Antibody Fv design against a Clostridioides difficile sensor histidine kinase

Target (residues unprefixed): IIRNNCYLLKDNVTMEEVNDCVKSIESNVDRASNIITNLLNFARISDDNLEHINIKNFIENIVKLQYKMLQLKNVEIKIDSEHNLICYINGESLKHVFINLISNSIDAIHQDGKIIIYCYEKNHCLFIDFKDNGEGIKEDVLKDIFNPFYTTKPIGEGTGLGLYITYNEIKKNNGDISVESKLGVGTCFHIKIPLNKEVTI

Starting Fv (heavy chain H:, light chain L:, each numbered sequentially): VH: QVQLVESGGGVVQPGRSLRLSCAASGFTFSDYPMHWVRQTPDRGLEWVAIIAAGSGKGFYADSVKGRFTISRDNYKNTLYLQMNSLRAEDTAVYFCARPGDGEFPEWTFAYWGQGTLVTVSS VL: DIQMTQSPSTLSASVGDRVTITCRASQSIDNNLAWYQQKPGKAPKLLIYKASNLQTGVPSRFSGSGSGTEFTLTISGLQPDDFVTYYCLQDYDEATFGQGTKVEIK

Predicted structure:
Amino acid sequence: IIRNNCYLLKDNVTMEEVNDCVKSIESNVDRASNIITNLLNFARISDDNLEHINIKNFIENIVKLQYKMLQLKNVEIKIDSEHNLICYINGESLKHVFINLISNSIDAIHQDGKIIIYCYEKNHCLFIDFKDNGEGIKEDVLKDIFNPFYTTKPIGEGTGLGLYITYNEIKKNNGDISVESKLGVGTCFHIKIPLNKEVTI
Amino acid sequence: QVQLVESGGGVVQPGRSLRLSCAASGFTFSDYPMHWVRQTPDRGLEWVAIIAAGSGKGFYADSVKGRFTISRDNYKNTLYLQMNSLRAEDTAVYFCARPGDGEFPEWTFAYWGQGTLVTVSS
Amino acid sequence: DIQMTQSPSTLSASVGDRVTITCRASQSIDNNLAWYQQKPGKAPKLLIYKASNLQTGVPSRFSGSGSGTEFTLTISGLQPDDFVTYYCLQDYDEATFGQGTKVEIK
């Protein structure tokens, strides 16, 4: 696309045509930059900084970052976590996981839906059930959703890396992620992350 | 108690249209996906359509895709099935159905209406 | 489409008998199978979900087992009201029903 716009600018063109070519070139440079950035983040895999996290407060802060989109689509989020569930865990990894899962659920819901996040500790593992009542995922697609660059979105609207990054962040922390989904019903991600030794305040 | 009541069935000629309704009560209607399931006179059960709670998006069996439209009015607690270009093979008792109350709703039809008969004949 | 085949199509038995109805899937559906009972002129009634879980309010004489491609519904000690038609349903993919099994009095 960039090369084609450069060819157009070499001809007799109006100022309007110049502005359109410039906008197209800028948009595609931004798109290419975003793809490269996401690919570099994928290849780098983030640091291993462990911190004490109150899970409910942590999720609430992430939800605030997405508040405008949640309001625009009238999406309700309910966080059902044990009171004072504090985990010694990689906060940056968990942040990427929740950001990507919330974004995917908002896309699957379109309008007037719910996200329910259930968190609990069992057998020294953090369990997270992340559920939405969106359109769901067809069975034959479920095996591919964690593959890199896999997306059902139009070109330019998604990178196809969000769920792959989520998978890798969980595996980096020795965790597991699985999915249950039915078309028309919704999707639930089941996440298990072994906890590091807690330090009680 | 969950209650589902279908209406709008009747006799129609091939190629005509008919709209079914299902009145729901005893639960928060907008929280649940809803289904239409039909049973032919030959005793076969066939899933027809589902409408999602969150998106209101409908999904259809191949046999009705492009001809039937599932919809809902959450204010009226009512599920609809618009049936266009009706064929003789669409003759059936039509049920609305709701999944159970499990932690993740399944495609198990735990609650059914009593059904409404649609007959497509010359 | 996942094809569901029930056997037998018709089963003759007496009150008090133990009967077994089999449902076979054309591919593995894990435990994504439900059993329904239908009395004449009535809507189907859910008996078993996830292959073996008894629905609330269903008598304990009904039980389900199986996984993968082969599933059974067992009725221990048939009662007069049990001489009706039974269907299996898979929900691994878009739902499909078996063709039904009619249980008749001998």

All structures and outcomes here are computed predictions, and none has been tested by experiment.

Step 1. Changing F to Y at position H:104, in CDR-H3, is predicted to improve binding. The phenylalanine lies across the target's strands, against K131, E180, S181 and V185 through C188. The tyrosine touches only E180 and H190, while neighboring H:P105 picks up G186, T187 and C188. The loop may gain by sharing this surface between two rings. The variant becomes the parent sequence.

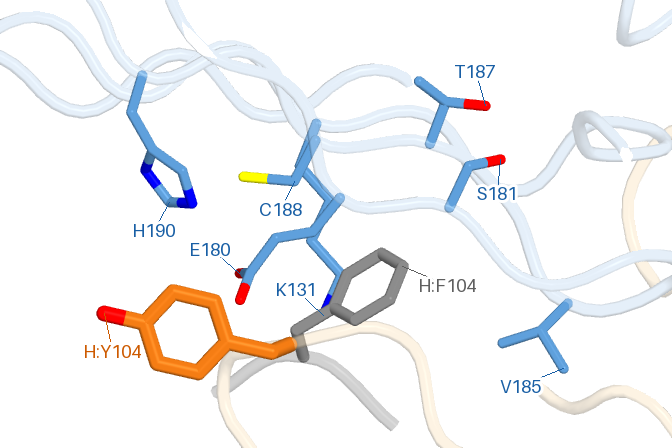
F to Y at H:104 near K131, E180, C188 and H190, with the old side chain gray, the new one orange and target residues blue. Dashes in these pictures mark polar contacts in a single prediction; a bond that most other predictions lack is treated as absent in the text.

Step 2. With G to S at position H:54 (CDR-H2) and T to S at position H:108 (CDR-H3), the design ranks better. The glycine makes a backbone-to-backbone hydrogen bond with the loop residue N133. The serine also bonds to that backbone and adds packing against I109 and N133, although H:A53 loses touch with N133. Neither residue at H:108 makes a lasting contact. The added packing may help, but the two effects cannot be separated. Both changes are kept.

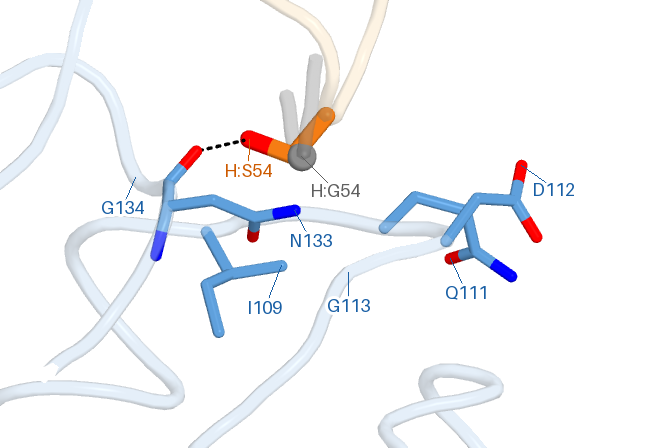
G to S at H:54, with I109, D112 and N133.

Step 3. S to A at position H:54, together with Y back to F at position H:104, gives higher predicted affinity. Alanine still rests against I109 and N133 without the serine's hydrogen bond, so that bond appears dispensable. H:F104 again covers K131 and V185 through C188, and H:P105 gives up T187 and C188. Given step 1, neither aromatic residue is clearly superior. Both changes enter the parent sequence.

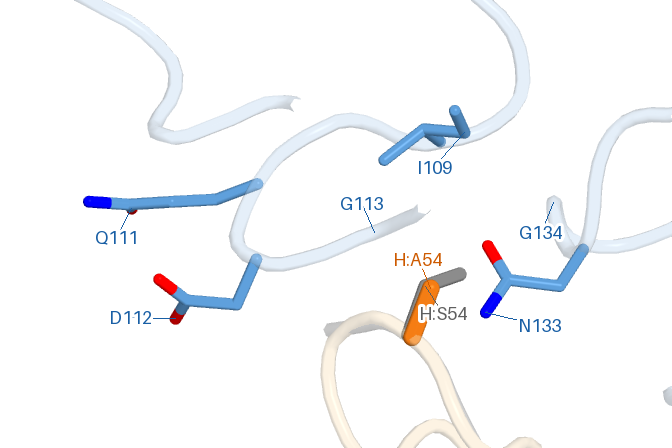
S to A at H:54, with I109, N133 and G134.

Step 4. A to R at position H:52, in CDR-H2, is predicted to bind far worse. The alanine sits against G184, in the turn between two target strands, whereas the arginine variant has no reliable pose. A long, charged side chain may be hard to accommodate with the surrounding loops as they stand. The parent sequence is unchanged.

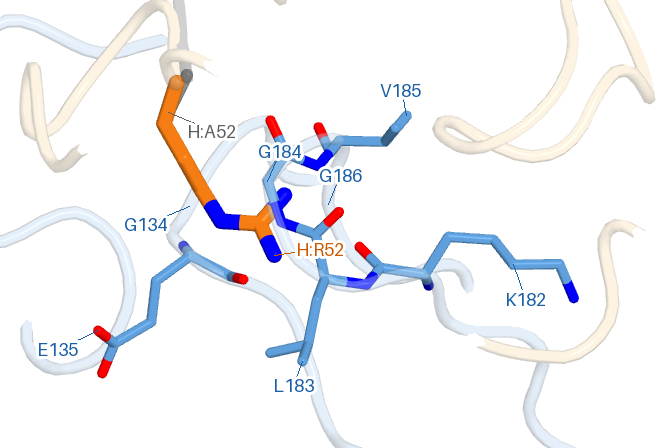
A to R at H:52, laid onto the earlier design's pose, with G134, E135 and G184.

Step 5. Combining A to R at position H:52 with A to N at position H:54 is computed to be strongly unfavorable. H:R52 keeps contact with G184, reaches E135 and hydrogen bonds to the backbone of I109, N133 and G134. H:N54 leaves I109 and N133 to bond with the backbone of D112, and H:S55 loses its backbone bond to Q111. These contacts do not readily explain so large a drop. Neither change is kept.

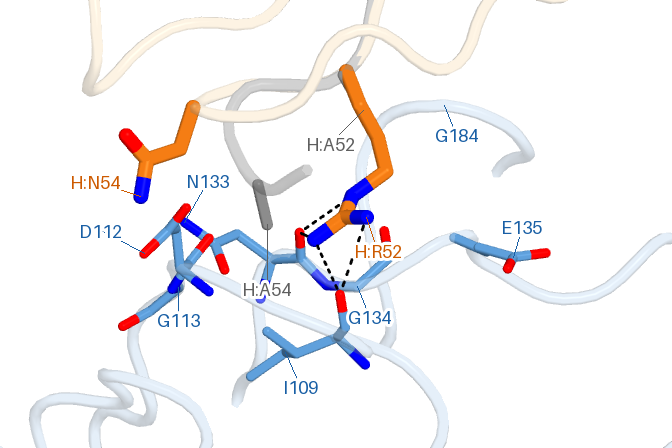
A to R at H:52 and A to N at H:54, with I109, D112, N133 and G184.

Step 6. Three changes, A to R at position H:52, E to P at position H:106 and W to P at position H:107, are predicted to stabilize the complex. H:R52 trades G184 for packing against I109 and G134, and hydrogen bonds to N133 and the backbone of D112 and N133. H:A54 and H:S55 shift to D112, and H:F104 gains E180. In CDR-H3, the glutamate only grazes K182 and V185, while the tryptophan leans on K182 and bonds to the L183 backbone. Neither proline holds a target contact, yet the pair is all that separates this variant from step 4. They may stiffen the loop or remove bulk, allowing a fit that suits the arginine. All three changes are carried forward.

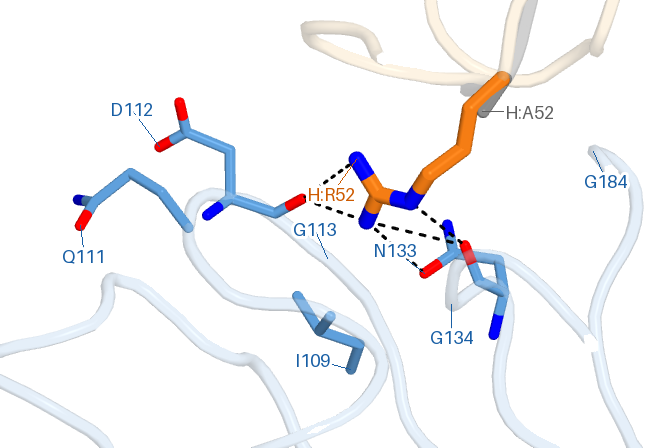
A to R at H:52, with I109, D112, N133 and G134.

Step 7. The design ranks far worse with F to M at position H:59 (CDR-H2) and F to Y at position H:104. H:F59 spans E135, L183 and G184, but methionine reaches only L183. H:Y104 bonds to the backbone of G186 and T187 while leaving E180 and S181. The salt bridge from H:K57 to E135 disappears, as does the contact of H:P105 with K182, and H:R52 rearranges its hydrogen bonds. Since tyrosine helps in step 1, losing the H:59 ring is a plausible cause, though the background now differs. Both changes are dropped.

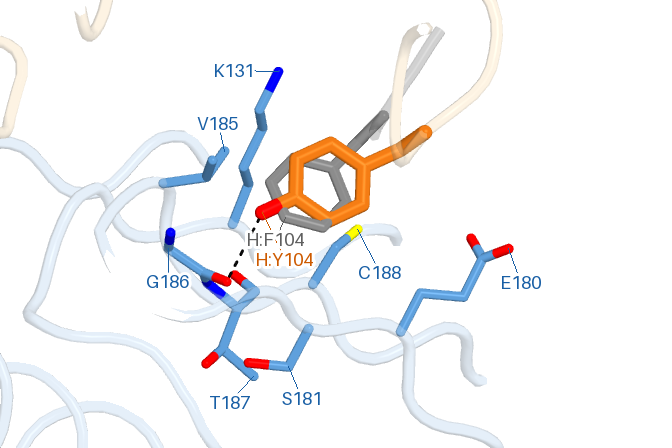
F to Y at H:104, with K131, E180, G186 and T187.

Step 8. Predicted affinity is lower for I to L at position H:50 (CDR-H2) with Y to F at position L:92 (CDR-L3). Leucine touches G184 as isoleucine does. L:F92 stays against the helix residue E139 but lacks the hydroxyl that hydrogen bonds to it, and H:S55 loses its bond to D112. The missing polar contacts may account for the decline, although a poorer leucine fit is also possible. The parent sequence stands.

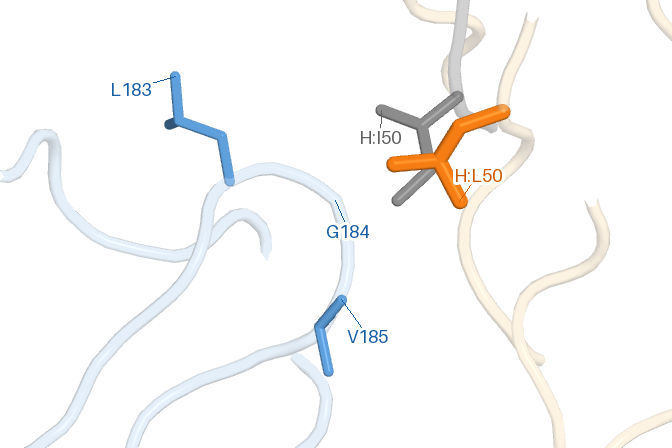
I to L at H:50, with L183, G184 and V185.

Step 9. On its own, F to V at position H:104 is predicted to destabilize the complex severely. The variant cannot be placed on the target with confidence. A short, branched side chain probably cannot cover the strand surface that an aromatic ring reaches, from K131 to C188. H:F104 stays.

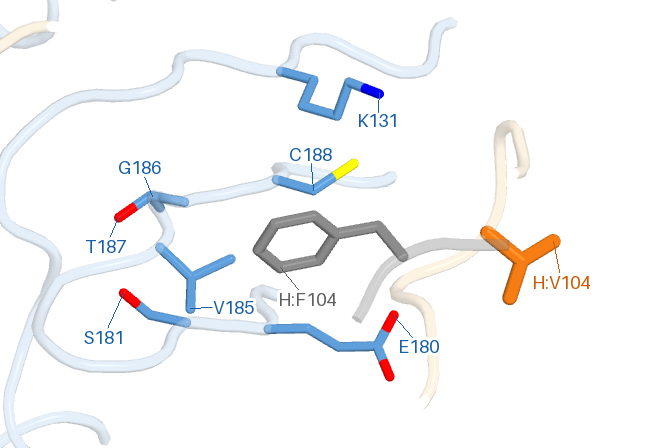
F to V at H:104, laid onto the earlier design's pose, with K131, E180, V185 and C188.

Step 10. P to L at position H:105, D to E at position L:91 and Y to W at position L:92 together rank far worse. In the parent sequence, H:P105 rests against E180 and K182, L:D91 holds K182 through a salt bridge and a backbone hydrogen bond, and L:Y92 bonds to E139. The variant's pose is uncertain. Each replacement is larger and could crowd this patch, but no single one can be blamed. None is retained.

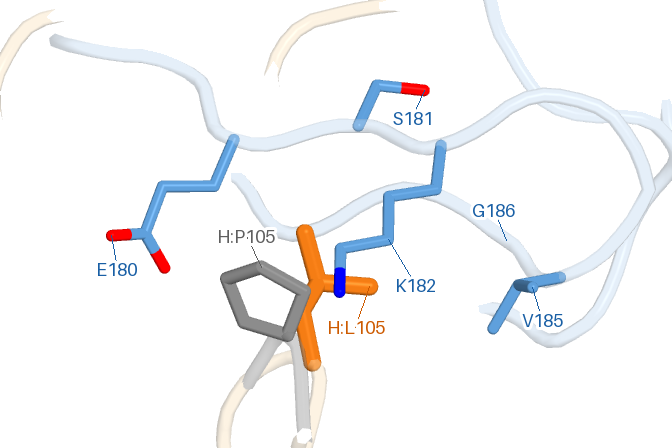
P to L at H:105, with E180, S181 and K182.

Step 11. A variant with I to Q at position H:50, F to A at position H:59 and Y to R at position L:92 is predicted to bind worse. H:Q50 adds a hydrogen bond to the G184 backbone, but H:A59 loses all the ring's contacts. L:R92 touches E139 without a hydrogen bond or salt bridge, despite their opposite charges. H:R52 moves toward E135 and G184, giving up I109 and its bonds to the D112 and N133 backbone. The losses appear to outweigh the gains, and the changes are discarded.

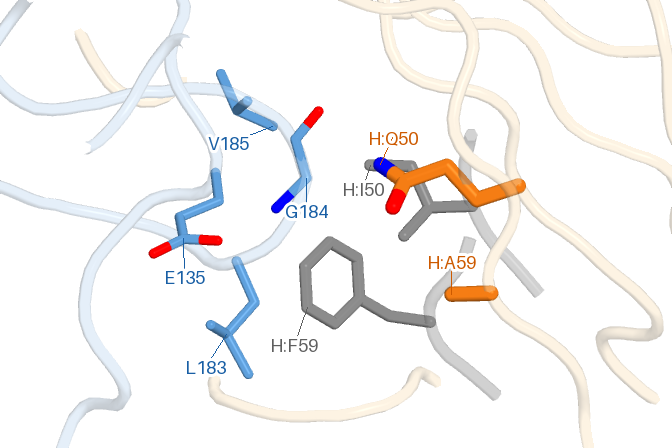
I to Q at H:50 and F to A at H:59, with E135, L183 and G184.

Step 12. Changing I to Y at position H:50, F to N at position H:104 and P to N at position H:105 is computed to be highly unfavorable. No dependable pose emerges. The asparagines replace two rings on the target's strands with small polar groups, and tyrosine adds bulk beside G184. Losing the aromatic at H:104 could be enough, judging from step 9. The parent sequence is retained.

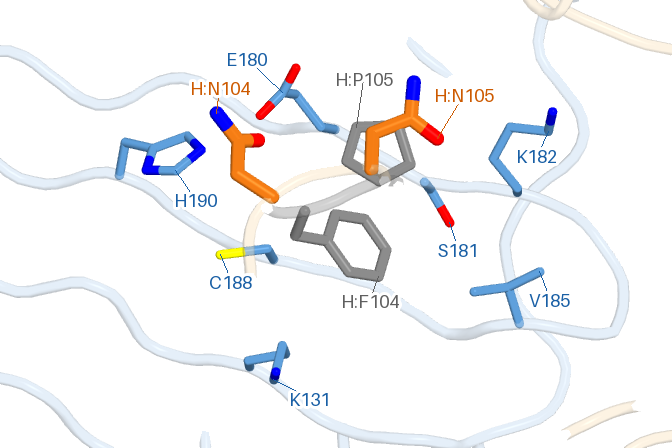
F to N at H:104 and P to N at H:105, laid onto the earlier design's pose, with K131, E180, K182 and C188.

Step 13. With P to V at position H:33 (CDR-H1) and D to V at position L:93 (CDR-L3), predicted affinity is much lower. H:P33 contacts V185 and L:D93 contacts E139 in the parent sequence, but the variant has no trustworthy pose. Those modest contacts do not explain the size of the effect, which may involve loop shape. Neither valine is kept.

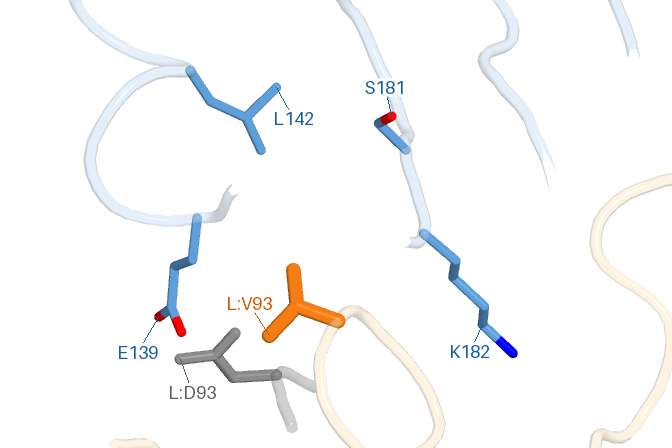
D to V at L:93, with E139, L142 and K182.

Step 14. D to N at position H:31 (CDR-H1), S to G at position H:55 and Y to H at position L:92 leave the ranking about the same. The salt bridge from H:31 to K114 fades to a glancing contact, and H:G55 lacks the serine's bond to D112. L:H92 preserves both the packing and the hydrogen bond with E139. H:R52 loses a bond to N133 but gains one to the I109 backbone and touches G184. The lost contacts seem either minor or compensated. The parent sequence does not change.

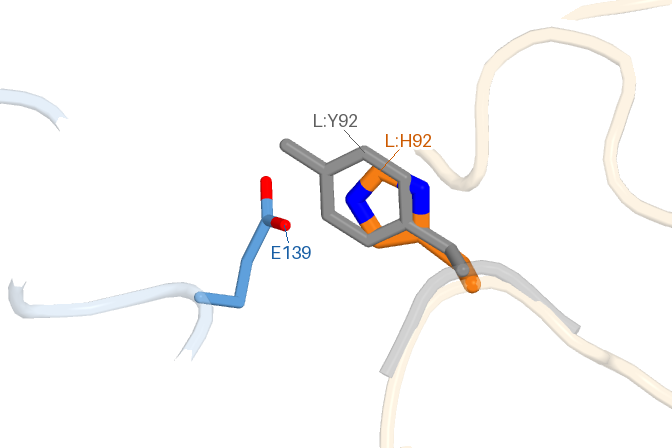
Y to H at L:92, with E139.

The best design comes from step 6. It ranks far better than the start and has a confidently predicted interface, carrying H:R52, H:A54, H:P106, H:P107 and H:S108, the last now hydrogen bonded to K182.

Final sequence: VH: QVQLVESGGGVVQPGRSLRLSCAASGFTFSDYPMHWVRQTPDRGLEWVAIIRAASGKGFYADSVKGRFTISRDNYKNTLYLQMNSLRAEDTAVYFCARPGDGEFPPPSFAYWGQGTLVTVSS VL: DIQMTQSPSTLSASVGDRVTITCRASQSIDNNLAWYQQKPGKAPKLLIYKASNLQTGVPSRFSGSGSGTEFTLTISGLQPDDFVTYYCLQDYDEATFGQGTKVEIK

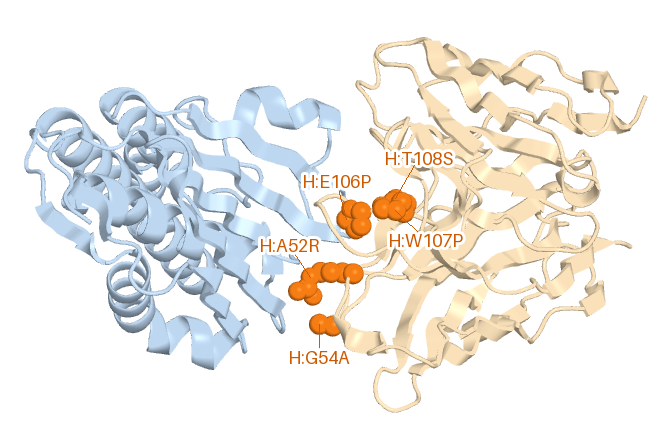
The whole final complex, with the target pale blue, the binder pale orange and side chains that differ from the start as orange spheres.

The predictions favor a binder that grips the target's strands and turn from E180 to C188, with polar contacts on either side. H:104 needs an aromatic ring across this surface, with F or Y preferred according to context. Around the turn, the best design uses nonpolar H:P33, H:I50 and H:F59, while H:P105 and acidic L:D91 meet K182. On one side, H:R52 bonds to D112 and N133 beside a small residue at H:54, and H:K57 pairs with E135. The arginine is favorable only alongside H:P106 and H:P107. On the other side, L:92 appears to need a hydrogen bond donor that fits E139, such as Y or H. The polar contacts at H:31 and H:55 seem more negotiable. The predictions argue against small side chains at H:104 and, less directly because those changes come in combinations, against removing the H:59 ring, replacing H:P33 or H:P105, or adding bulk around K182.